A phenylalanine set on a strand between two arginines distinguishes this site, offering an aromatic ring on a largely basic surface. The target is a bacterial HNH nuclease domain-containing protein, and its partner is a helical minibinder of 69 residues. All structures and binding effects here are computed from modelled interfaces, and none is measured.

Target sequence: MEPTENWLPVVGYEGWYEVSDLGRVRSVSREVRTGVGTRHMQGRVLRPFTRADGRYSVTLSRDDERRTRLVHRMVLEAFVGPQPTGAECCHHDGDPTNNRLTNLRWDTHTGNEADKRRHGTHPSSAKTHCKRGHQLVEPNLKPAQFAKGKRSCLACSREYGLAVSQGRPFDPELADERYRALGF

Starting binder: RELTEEELFYELQDAMHANQAAFRAQMAEWAREMGYESDDEDEQLDEFIELVMEDPEIALGLMRRLAAQ

A model of the two together, with the target as the first chain:
Amino acid sequence: MEPTENWLPVVGYEGWYEVSDLGRVRSVSREVRTGVGTRHMQGRVLRPFTRADGRYSVTLSRDDERRTRLVHRMVLEAFVGPQPTGAECCHHDGDPTNNRLTNLRWDTHTGNEADKRRHGTHPSSAKTHCKRGHQLVEPNLKPAQFAKGKRSCLACSREYGLAVSQGRPFDPELADERYRALGF
Amino acid sequence: RELTEEELFYELQDAMHANQAAFRAQMAEWAREMGYESDDEDEQLDEFIELVMEDPEIALGLMRRLAAQ
């Protein structure tokens, strides 16, 4: 007999997205506004994007806010509970695409590495500003960068993305404006 | 046909996921035009793609550029 696939709400996206114990993510069927009326949006299972390290991510959309989430984290947060202090996700079989709940655990081994980085006295990690002089601190940090031990300027990254999307050169003054809009 | 911003989001997601390798190659080429070194390290490419996926203004502009090719 095949095991039943169980679905729970994605933490923080209740009513919009669900995640399963087999490592799938789906949108919830719902009514959306289309100007003067409403339209039924059928829920569907999302195809994950494969990161360079082999891990799966999906981008969730709610009220014009979009956030990319790692599938393994969504599974653990929904079925096990919030990330324990200093823990990281571990895939038991070492296959980052296998996000079945039975293959995942919170693992405090990686927490010791996070504590070492928190002390901030390691000389080789002391980069404080980007090439354009913007401070590399929140809210000007790309979140995925921090998890990989690198700091990337969000203001510059956003201007690069906009310039590419519009087919125009990067504008350093627009990057500075975005930086200041973050509160600097 | 006029699409809502949410419908455009799903259309872009489907196109990108159905052709992930081609999409990554196109993003890498555009990132190199801007001076990114993305293919060898891959991490900057992943972060650029995440930025595209999370910013509707960037995503819509890219969808228009892809349609014009």

Swaps are always in the binder, and the residues it contacts are the target's. Each candidate is built on, and compared with, the best design so far.

## Candidate 1

G35D/L51Y changes a loop glycine with no steady contact and a helix 3 leucine lying against the target's Ser157 and Arg158. Predicted affinity increases, and both swaps are kept. Asp35 forms a salt bridge with Lys131 and a backbone hydrogen bond to Tyr160, while the larger Tyr51 also reaches Lys142 and Leu154. Either charge pairing or broader packing could account for the gain.

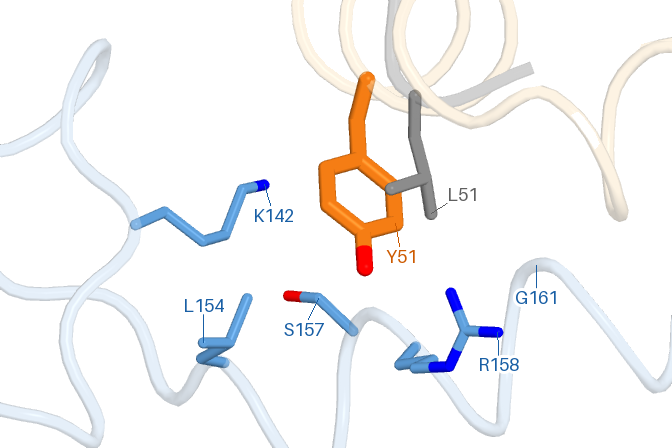
L51Y near target Lys142, Leu154, Ser157 and Arg158, with the old side chain gray, the new one orange and target residues blue. These views use one predicted model apiece and draw its polar contacts as dashes; the text follows the consensus of the predictions, so the two can differ.

## Candidate 2

Q20L/Y51E replaces that tyrosine and a helix 2 glutamine that hydrogen-bonds to Pro48 and Thr50 and rests on Phe49. According to the model, binding decreases. No reliable pose emerges, but leucine cannot make glutamine's side-chain hydrogen bonds, and glutamate lacks tyrosine's broad face.

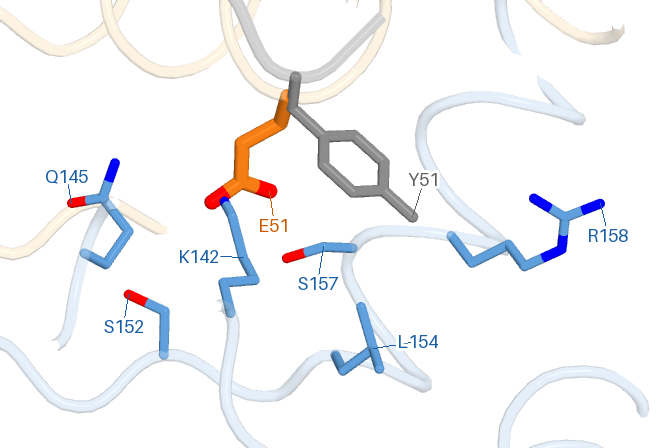
Y51E laid onto the earlier pose, near target Lys142, Leu154, Ser157 and Arg158.

## Candidate 3

A18Q/M34G alters a helix 1 alanine grazing Arg47 and a helix 2 methionine packed against Tyr160. The pair disfavors predicted binding. Gln18 remains marginal, and Gly34 makes only backbone hydrogen bonds, to Lys131 and Tyr160. These probably fail to repay the lost packing, and glycine may also loosen the helix.

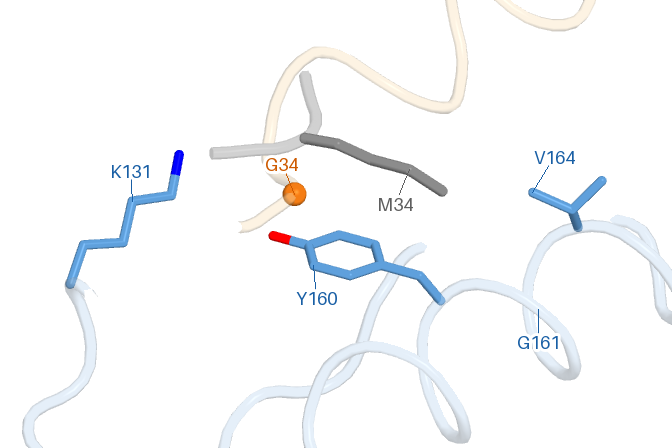
M34G beside target Lys131 and Tyr160.

## Candidate 4

E6M/F48E removes a helix 1 glutamate that pairs with Arg30 and touches Met41, and a helix 3 phenylalanine covering Gly161 and Val164. The swaps produce a computed loss in binding. The pose is uncertain, though giving up a salt bridge and placing charge against a nonpolar patch are both plausible costs.

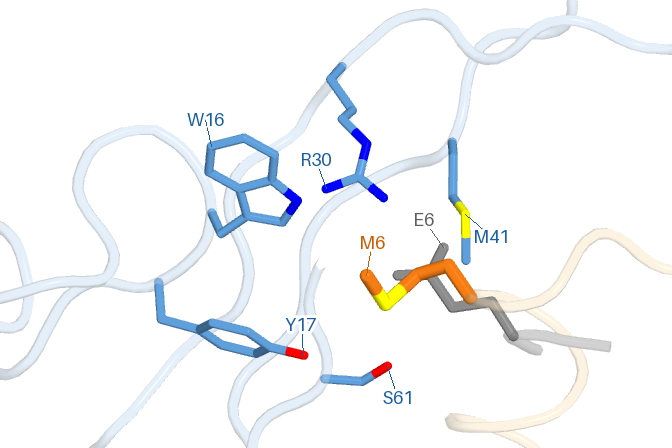
E6M near target Arg30, Met41 and Ser61.

## Candidate 5

H17A/D35G trims a helix 1 histidine resting on Arg47 and reverts the aspartate paired with Lys131. Predicted affinity is maintained, and the best design so far stands. Ala17 still meets Arg47, while Gly35 loses the salt bridge. Unless the swaps offset each other, neither old side chain is essential, which suggests that Tyr51 supplied the earlier gain.

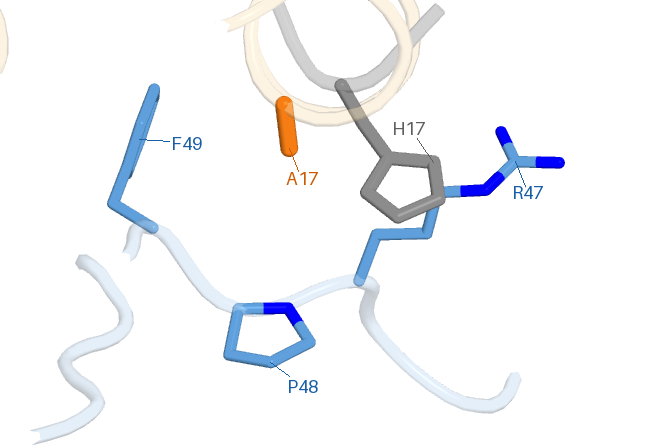
H17A beside target Arg47, Pro48 and Phe49.

## Candidate 6

E37K/I58L reverses a loop charge paired with Lys127 and reshapes a helix 4 isoleucine lying on Gly161 and Leu162. The model indicates weaker binding. Lys37 finds no steady partner, and Leu58 settles on Tyr160 and Gly161. A lysine probably suits this basic neighborhood poorly, although the change in shape may contribute.

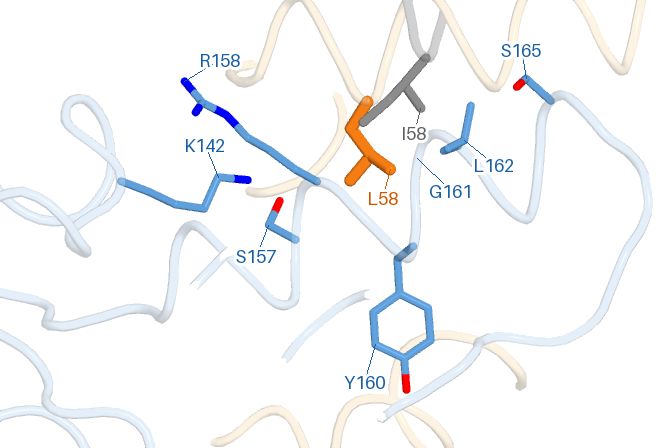
I58L near target Tyr160, Gly161 and Leu162.

## Candidate 7

L3F/D14I changes a loop leucine skimming Arg39 and a helix 1 aspartate salt-bridged to Arg44. The combination is predicted to disfavor binding. The model cannot place this binder with confidence. Isoleucine's inability to balance the arginine's charge is one possible cause.

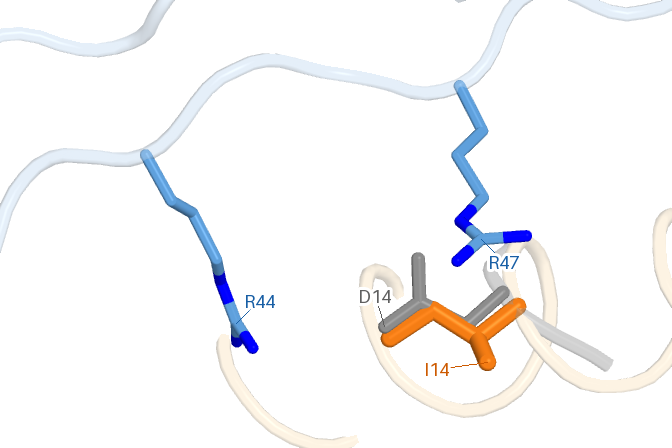
D14I near target Arg44 and Arg47.

## Candidate 8

E50Q/E54Q neutralizes two helix 3 glutamates. The first pairs with Arg51 and Lys148, and the second lies along Arg66 and Arg67 and hydrogen-bonds to Thr68. The swaps produce a large gain in predicted binding and are carried forward.

The binder shifts, bringing Gln50 against Gln145 and Phe146 and leaving Gln54 only brushing Lys142. Elsewhere, binder Glu5 meets Arg66 and binder Arg24 bonds to the backbone of Thr50. Removing acids is a surprising way to suit a basic target. Perhaps the neutral amides let this acid-rich helix sit in a better position, making the old salt bridges dispensable.

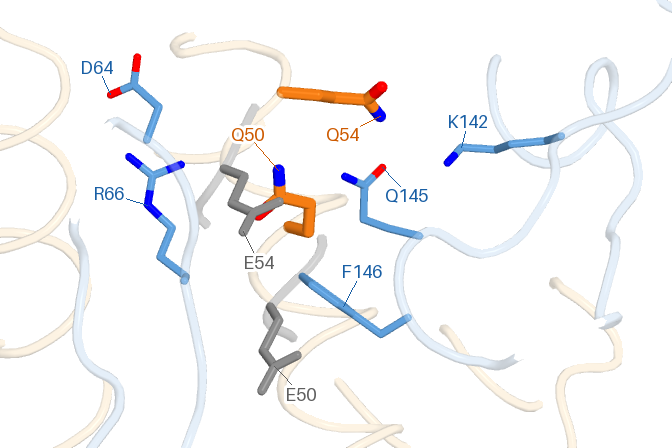
E50Q/E54Q with the old binder laid onto the new pose, near target Arg66, Lys142, Gln145 and Phe146.

## Candidate 9

E5Y/Y51Q replaces a helix 1 glutamate paired with Arg66 and the tyrosine, which now packs against Lys142 and Tyr160 and bonds to the backbone of Ser157 and Gly161. Predicted affinity falls sharply. The pose moves, Tyr5 hardly reaches Arg66, and Gln51 bonds to Ser157 without the ring's packing. Both polar replacements of Tyr51 accompany losses, suggesting that the ring matters, though neither is tested alone.

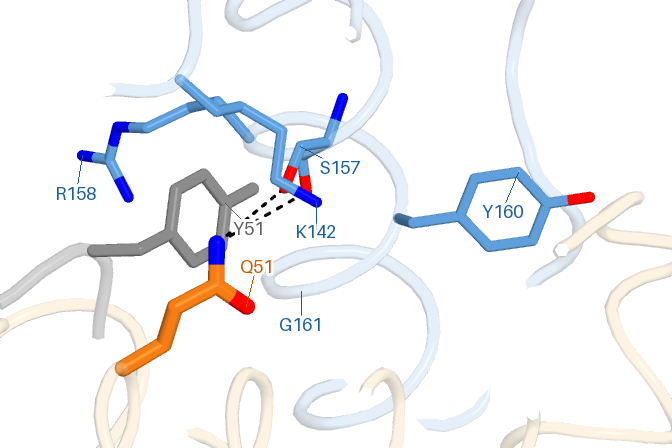
Y51Q near target Lys142, Ser157, Tyr160 and Gly161.

## Candidate 10

Q13T/M53Q shortens a helix 1 glutamine bonded to the backbone of Thr59 and replaces a helix 3 methionine lying on Arg66. According to the model, binding decreases greatly. Neither new residue holds a steady contact. Threonine is probably too short to reach the strand, and glutamine less suited to packing along an arginine's hydrocarbon stem.

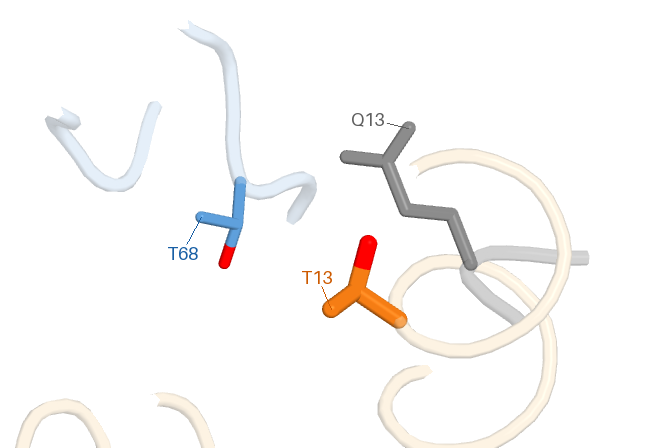
Q13T with the old binder laid onto the new pose, near target Thr68.

## Candidate 11

E33D/D39H shortens a helix 2 glutamate that pairs with Arg132 and touches Tyr160 and Phe170, and replaces a loop aspartate grazing Gly120. The pair disfavors modelled binding. Asp33 keeps Arg132 and Phe170 but leaves Tyr160, and His39 has no steady partner. Lost reach or the lost loop charge may be responsible.

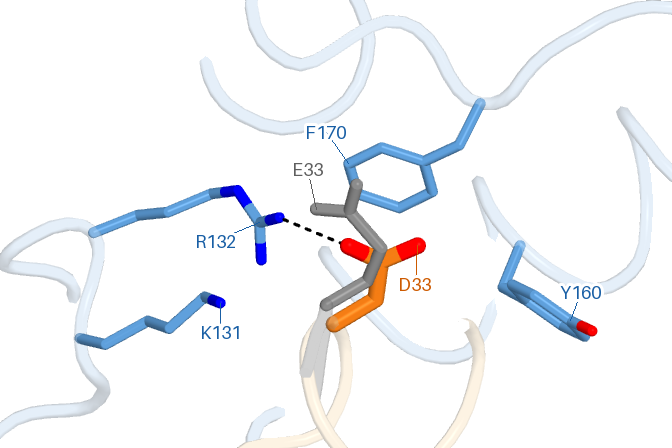
E33D near target Arg132, Tyr160 and Phe170.

## Candidate 12

E33D/D46K combines the same shortening with reversal of a helix 3 aspartate that hydrogen-bonds to Thr68 and touches Arg67 and Phe146. This produces a large computed loss in binding. The binder shifts, and Lys46 lands on Phe49 without the Thr68 bonds. Asp33 retains its salt bridge and here touches Tyr160. The deeper loss therefore points toward the lysine, which Arg67 would likely repel.

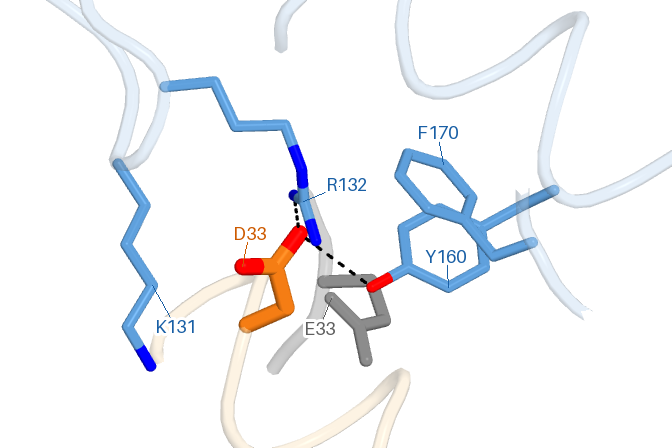
E33D among target Lys131, Arg132, Tyr160 and Phe170.

## Candidate 13

H17V/Q26M changes the histidine on Arg47 and a helix 2 glutamine at the edge of Tyr160. Expected affinity increases, and both swaps are kept. Val17 packs on Arg47 and adds a backbone hydrogen bond to it, while Met26 stays peripheral. A compact side chain may let the backbone approach, but these small contact changes do not fully explain the gain.

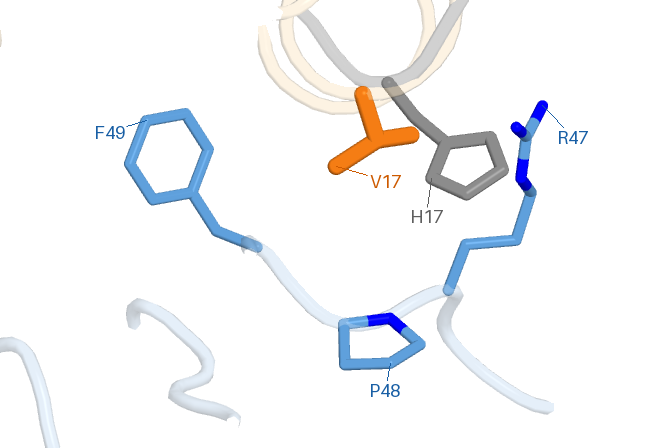
H17V beside target Arg47, Pro48 and Phe49.

## Candidate 14

Q50E/I58F restores an acid where glutamine rests on Phe146 and enlarges the isoleucine now on Gly161 and Val164. The model predicts decreased binding. Glu50 leaves Phe146 for a salt bridge with Arg66, and Phe58 extends to Tyr160, so new contacts need not mean a better fit. The result is consistent with a preference for neutral Gln50, for Ile58, or for both.

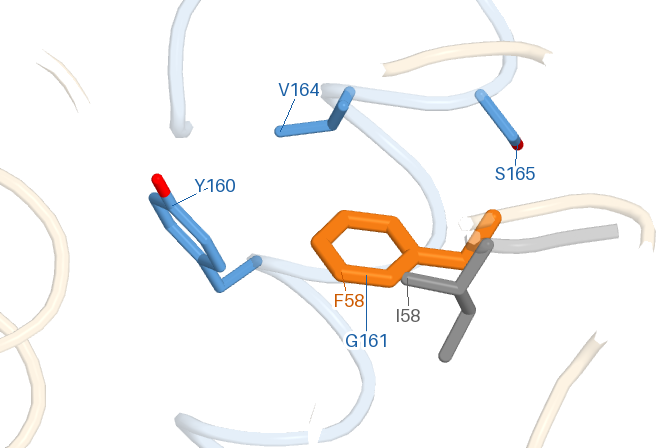
I58F near target Tyr160, Gly161 and Val164.

## Candidate 15

E41Y/M53W puts aromatic rings in helix 3, replacing a glutamate that touches Arg51 and bonds to the backbone of Ala52, and the methionine on Arg66. The pair strongly disfavors predicted binding. Tyr41 keeps only Arg51. Trp53 still meets Arg66, but binder Glu5 no longer packs there. The lost hydrogen bond and crowding by tryptophan are both possible causes.

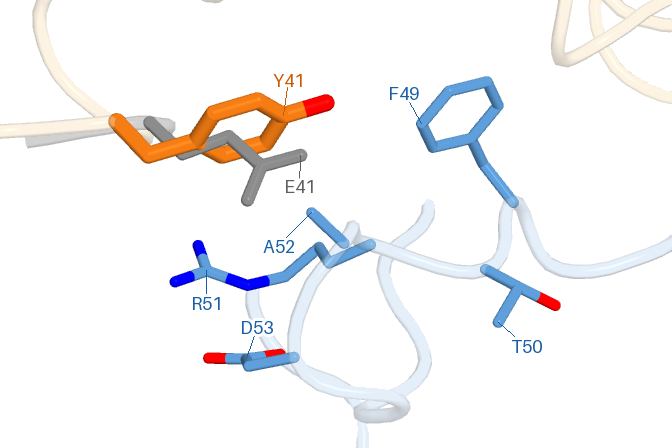
E41Y near target Arg51 and Ala52.

## The resulting design

Candidate 13 is the best overall, carrying H17V/Q26M/G35D/E50Q/L51Y/E54Q. Its interface is modelled with confidence, and its predicted binding is far better than that of the starting design.

Final binder: RELTEEELFYELQDAMVANQAAFRAMMAEWAREMDYESDDEDEQLDEFIQYVMQDPEIALGLMRRLAAQ

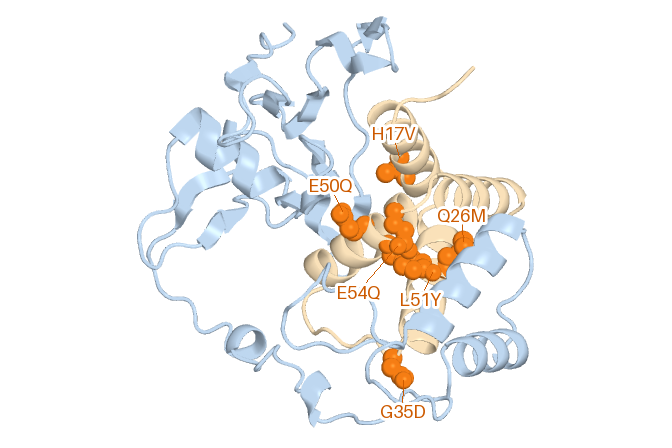
The final complex, with the target pale blue, the binder pale orange and side chains that differ from the start as orange spheres.

## What the target wants

Because the swaps come in pairs, preferences at single positions remain inferences. Along the target's strands and neighboring loops, the predictions favor acids at binder positions 5, 6 and 14, facing Arg66, Arg30 and Arg44. They also favor hydrogen bonds from binder Gln13, Gln20, Glu41 and Asp46 to the backbone of Thr59, Pro48, Thr50, Ala52 and Thr68. Compact Val17 suits Arg47, and flexible Met53 suits Arg66.

Around the target helix bearing Tyr160, the predictions favor packing by binder Met34, Tyr51 and Ile58, with Glu33 reaching Arg132. The largest predicted gain comes with neutral glutamines at binder positions 50 and 54, the former against Phe146.

The predictions argue against lysine at binder positions 37 and 46, shorter side chains at 13, 33 and 34, loss of the rings at 48 and 51, and bulky aromatics at 41, 53 and 58. Even on this basic target, they favor acids only where the resulting salt bridges suit the fit of the whole binder.